Scientist: The binder covers a largely hydrophobic face of β-strands on a bacterial Cupin 2 conserved barrel domain-containing protein.

The target is: MTKQALTEPDTIAPLADQASPDMYAELVNTGVSRLARMVMPPGATDAPHRLPEEIVYFIRGGTLSIRLEDGTSVEKEVADGEVMHNGPWTHQVTNAGENEIEAIIFERLDNDIEGADNG

The starting design, a 70-residue minibinder, is: MTREEIIRLLKIILRKVEVMADEAVADYRRRARSEEGLTRRERRDMLREINGLHRMIRLRREQIAMLEAQ

In silico complex, binder last:
């Protein structure tokens, strides 16, 4: 896999459920926060997408290969029940394992460019 | 997923994030009280993370309350 950037310069990647509606579904949206469900079959790769500040909870874990904005990839093994807190980022995810991965993603919507927190 | 399943998952996630926040606060206090202390940048970064976790907890509680009120 080459070190190509995930998106063209000066573009904003779409949200996950816009980019990969077969793997991501919105469950709740309050206007200031969003809850989404991710389900990735073995070997699946989603489309590049952006995420705001988030909490991710893995109902079923596995091995993820994550392609970052700069084109590099990181493999991460996540356990069932593992929780992560991440700031805003853009990436592309591959389920590199042999089992389906399922996660719940909580997103903060009020930290866009107009957001209260410029951190 | 049903509304009840979503509420159950949100409560599980809320408890886990509360633990994360408590651990982050404890680590901050330990390092702030150490002889080495914290640089200005380290203090800012740690407090920003703690504040972020508390904000995520508040937003999660609001989601749960909204769903339970339905």
């Amino acid at each position: 896999m080459t070190k190509q950037a995930l998106t063209e310069p000066d573009t904003i990647a779409p949200l996950a459920d816009q980019a990969s509606p077969d793997m991501y579904a919105e469950l709740v949206n309050t206007g200031v926060s969003r809850l989404a469900r991710m389900v990735m079959p073995p070997g699946a790769t989603d489309a590049p997408h952006r995420l705001p500040e988030e909490i991710v909870y893995f109902i079923r874990g596995g091995t993820l290969s994550i392609r970052l904005e700069d084109g590099t990839s990181v493999e991460k093994e996540v356990a069932d029940g593992e929780v992560m807190h991440n700031g805003p980022w853009t990436h592309q995810v591959t389920n590199a394992g042999e089992n389906e991965i399922e996660a719940i993603i909580f997103e903060r919507l009020d930290n866009d460019i107009e957001g209260a927190d410029n951190g | 997923m049903t509304r009840e399943e979503i509420i159950r998952l949100l409560k599980i996630i809320l408890r886990k994030v509360e633990v994360m926040a408590d651990e982050a606060v404890a680590d901050y206090r330990r390092r702030a009280r150490s002889e080495e202390g914290l640089t200005r940048r380290e203090r800012r970064d740690m407090l920003r993370e703690i504040n972020g976790l508390h904000r995520m907890i508040r937003l999660r509680r609001e989601q749960i309350a909204m769903l339970e009120a339905q």

Colleague: It lays two helices across that face. All structures and outcomes here are computed, with no measurements behind them.

Scientist: Binder K16 touches target Y57 and V83 and hydrogen-bonds to the G81 backbone, while binder L67 meets target V28. What happens to binding in the K16E/L67I variant?

Colleague: It is predicted to fall sharply, and no reliable pose emerges. Glutamate cannot donate lysine's hydrogen bond, which may matter, but either mutation could be responsible.

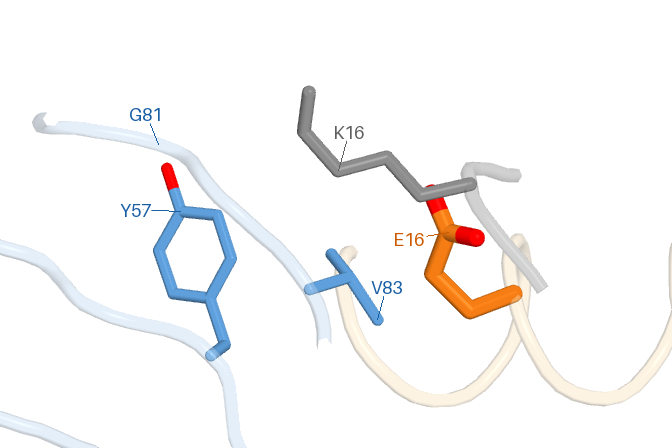
K16E near target Y57, G81 and V83, with the old side chain gray, the new one orange and target residues blue. Here and below, any dashes link polar atoms that lie close in one sampled model; the text counts only contacts that most of the models share.

Scientist: Binder L53 rests on target H85, and binder R55 against the similarly charged target R108. Would L53H/R55Y make a stronger or weaker binder?

Colleague: Much weaker, the prediction says, with no trustworthy placement. Losing leucine's nonpolar contact may hurt, though this trial cannot separate the mutations.

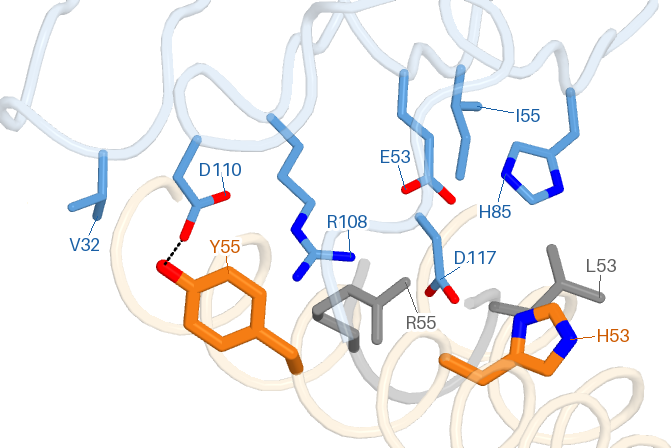
L53H/R55Y with target E53, H85 and R108.

Scientist: Binder L9 sits against target I59 and I104. What happens if we go with L9F?

Colleague: Predicted binding gets weaker. The ring keeps both partners and adds target Y57, while binder M20 shifts from target V83 to H85. The extra bulk may nudge the first helix out of place.

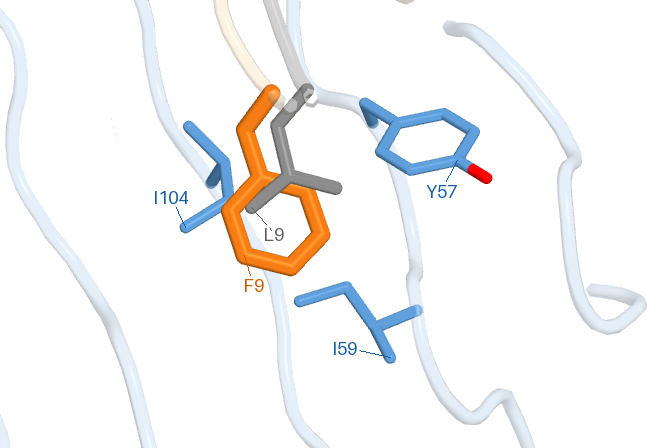
L9F with target Y57, I59 and I104.

Scientist: M1V/L9M changes that leucine along with binder M1, which touches target L27 and R37. Does it bind less well than the starting design?

Colleague: Yes, far less well by prediction. Without a dependable pose, contacts cannot explain why.

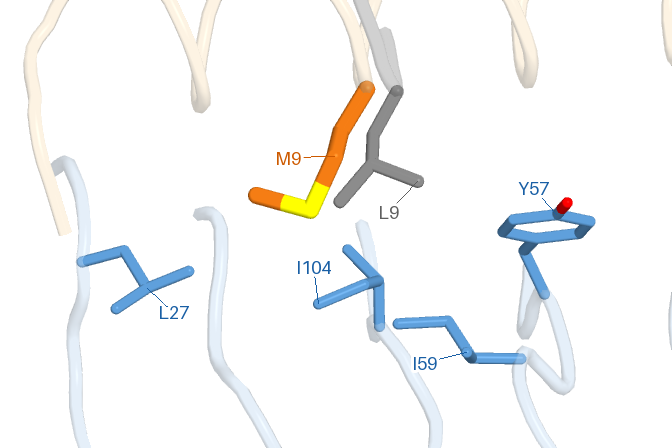
L9M with target Y57, I59 and I104.

Scientist: Binder L59 lies on target F106 and R108. What happens to binding in the L59W variant?

Colleague: It is expected to go down. Tryptophan keeps target R108 and reaches V32 but leaves F106, perhaps because it is too large for leucine's place.

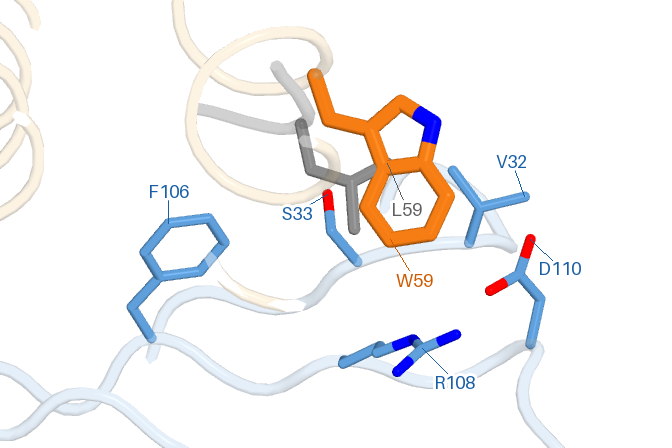
L59W with target V32, F106 and R108.

Scientist: Binder E62 has no lasting contact, while Q63 hydrogen-bonds to target S33 and touches F106. Would you call E62H/Q63M stronger or weaker?

Colleague: Much stronger in the prediction, and it becomes the current lead. Binder M63 nestles among target V28, T30, S33, R34, L35 and F106, while H62 only grazes target T30 and V32. Binder L59 also gains target V32. Filling a mostly nonpolar hollow probably outweighs the lost hydrogen bond, though both mutations may contribute.

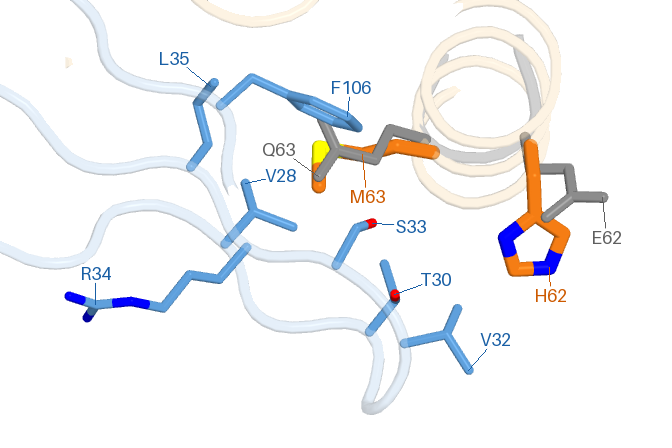
E62H/Q63M with target V28, T30, S33, L35 and F106.

Scientist: In that lead, binder I6 touches target L27 and V28, and binder R55 still neighbors target R108. What if we go with I6W/R55Y?

Colleague: Modelled binding weakens. W6 trades target V28 for I104, and Y55 hydrogen-bonds to target D110. Among other losses, binder K16's bond to target G81 disappears. Tryptophan may displace the first helix, but its effect is not isolated.

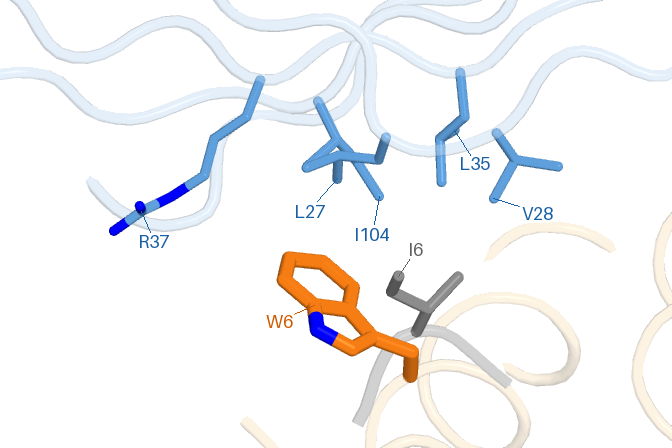
I6W with target L27, V28 and I104.

Scientist: Binder M63 occupies the hollow between target V28 and F106. Does M63F bind less well than the current lead?

Colleague: Yes, less well, as computed. Phenylalanine keeps most partners but loses target S33, and binder L59 and R60 each lose a contact. A rigid ring probably adapts less readily than methionine.

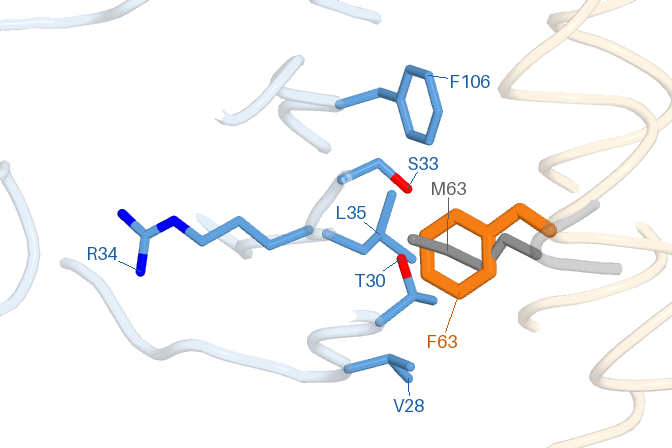
M63F with target V28, S33, L35 and F106.

Scientist: Binder L9 contacts target I59 and I104, and binder L10 contacts target L35. What happens to binding with L9Y/L10Y?

Colleague: It is predicted to drop steeply, leaving no convincing pose. Two bulky rings with hydroxyl groups may suit this aliphatic patch poorly.

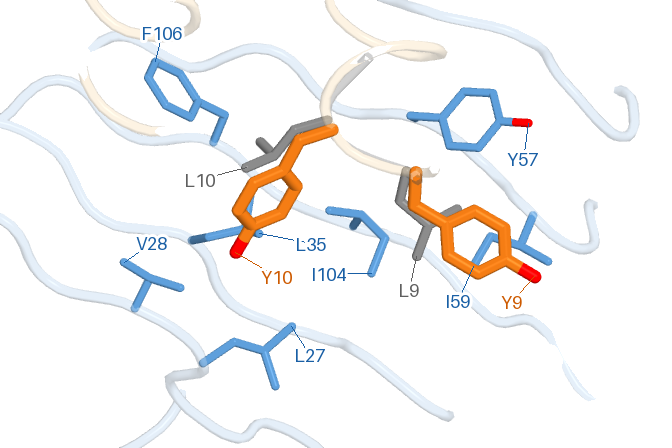
L9Y/L10Y laid onto the earlier design's pose, with target L35, I59 and I104.

Scientist: Binder G52 just brushes target E53 and H85. Would G52A be stronger or weaker?

Colleague: Neither; predicted binding is comparable, so the lead keeps glycine. Alanine skims the same residues, and its methyl apparently adds little.

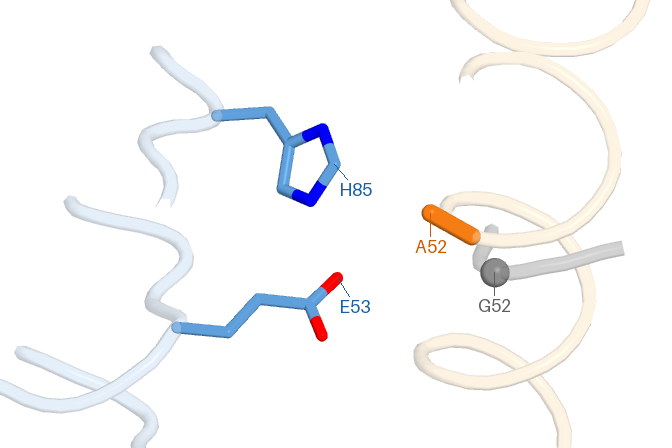
G52A with target E53 and H85.

Scientist: Binder L10 leans on target L35, and binder L53 on target H85. What happens if we go with L10A/L53F?

Colleague: Computed binding gets weaker. A10 hardly reaches target L35. F53 stays on target H85, but binder E49 loses its hydrogen bond to that histidine. A gap at one site or crowding at the other could explain it.

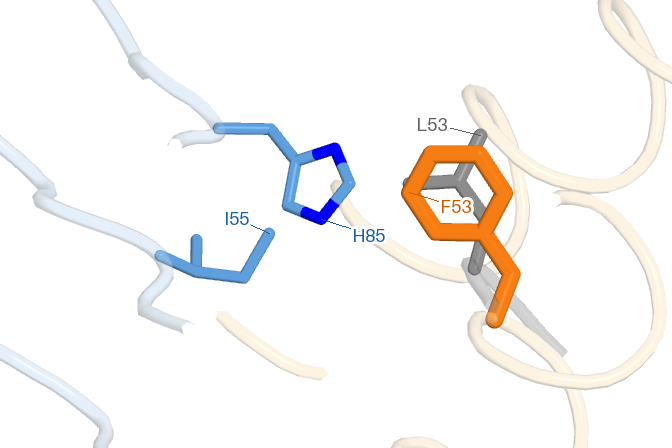
L53F with target I55 and H85.

Scientist: Binder E4 makes no persistent contact. Does E4A bind less well than the current lead?

Colleague: No, about as well by prediction, and the lead is unchanged. Alanine also stays clear of the target, which probably explains it.

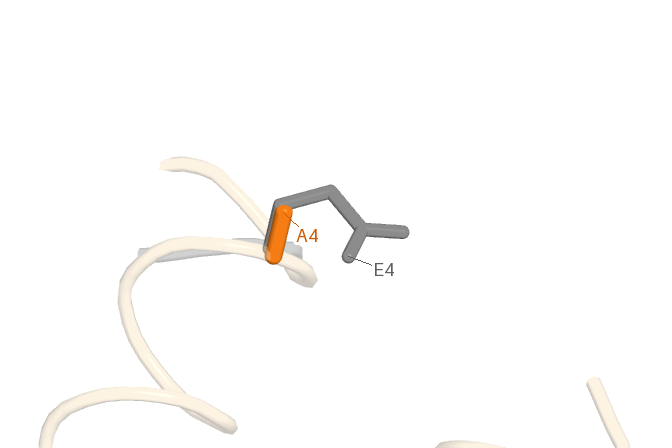
E4A, with no target residue close enough to draw.

Scientist: Binder M56 spans target E53, E54, I55, F106 and R108. What happens to binding in the M56G variant?

Colleague: It is expected to decline. Only a faint contact with target F106 remains. Removing the side chain likely leaves a cavity, and glycine may also loosen the helix.

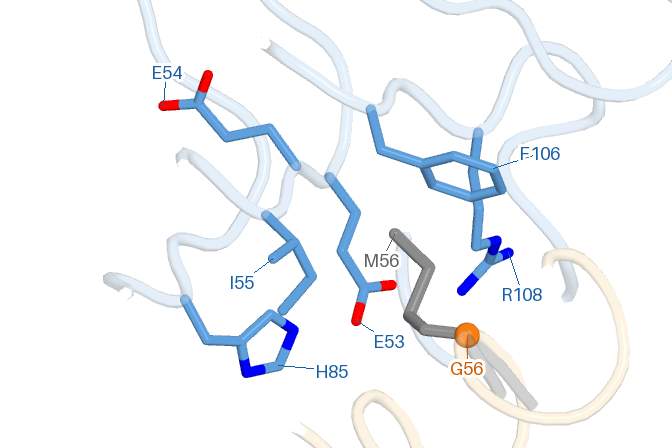
M56G with target E53, E54, I55, F106 and R108.

Scientist: With binder I6 on target L27 and V28, would I6M give a stronger or weaker binder?

Colleague: Neither; the prediction is similar, and isoleucine stays. Methionine keeps both partners, which seems sufficient even though a few contacts lapse elsewhere.

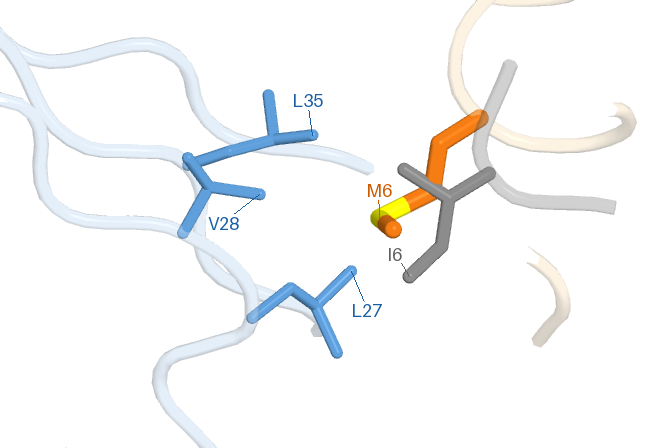
I6M with target L27, V28 and L35.

Scientist: Binder M63 reaches target V28, T30, S33 through L35, and F106. What if we go with M63L?

Colleague: Predicted binding weakens. Leucine retains only target F106, probably because its shorter, branched chain cannot reach as far. Since binder H62 is still present, this supports a role for methionine itself.

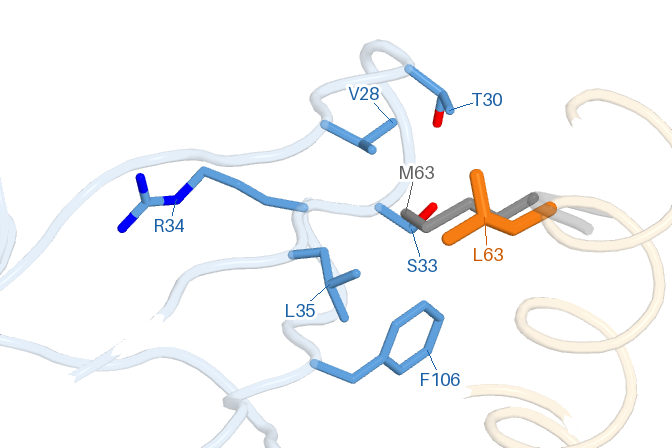
M63L with target V28, T30, L35 and F106.

Scientist: Binder R60 lies against target I55 and F106. Does R60I bind less well than the current lead?

Colleague: No, it is predicted to bind better, and the mutation is kept. Isoleucine touches only target F106, so added contacts do not explain the gain. It may avoid the cost of holding a charge against a nonpolar surface.

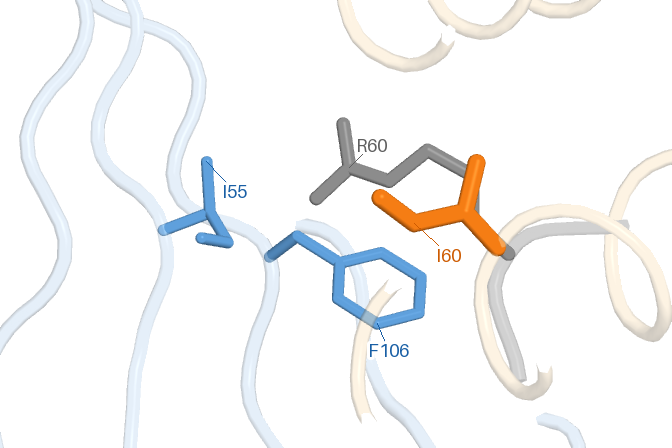
R60I with target I55 and F106.

Scientist: Which design comes out best overall?

Colleague: The one carrying R60I/E62H/Q63M, with a confidently modelled interface and far better predicted binding than the start.

Its sequence is: MTREEIIRLLKIILRKVEVMADEAVADYRRRARSEEGLTRRERRDMLREINGLHRMIRLIRHMIAMLEAQ

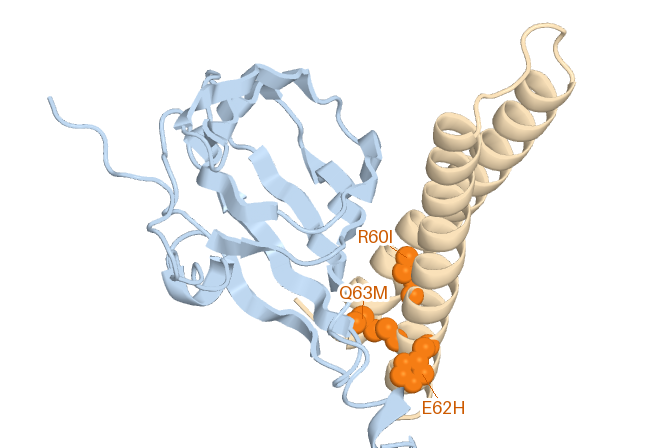
The final complex, with the target pale blue, the binder pale orange and the R60I/E62H/Q63M side chains as orange spheres.

Scientist: So what does this target want from a binder?

Colleague: The predictions favor medium-sized nonpolar side chains around target F106: binder M56, L59, I60 and M63. Shape matters at 63, where long, flexible methionine beats both leucine and phenylalanine.

On the first helix, they favor isoleucine or methionine at 6 and keeping the leucines at 9 and 10, against target L27, L35, I59 and I104. The best design also retains hydrogen bonds from binder K16 to target G81 and from binder E49 to target H85, though neither is tested alone.

They argue against stripping away the side chain at 56 and against putting aromatic rings at 9, 59 or 63, even when a ring reaches new neighbors.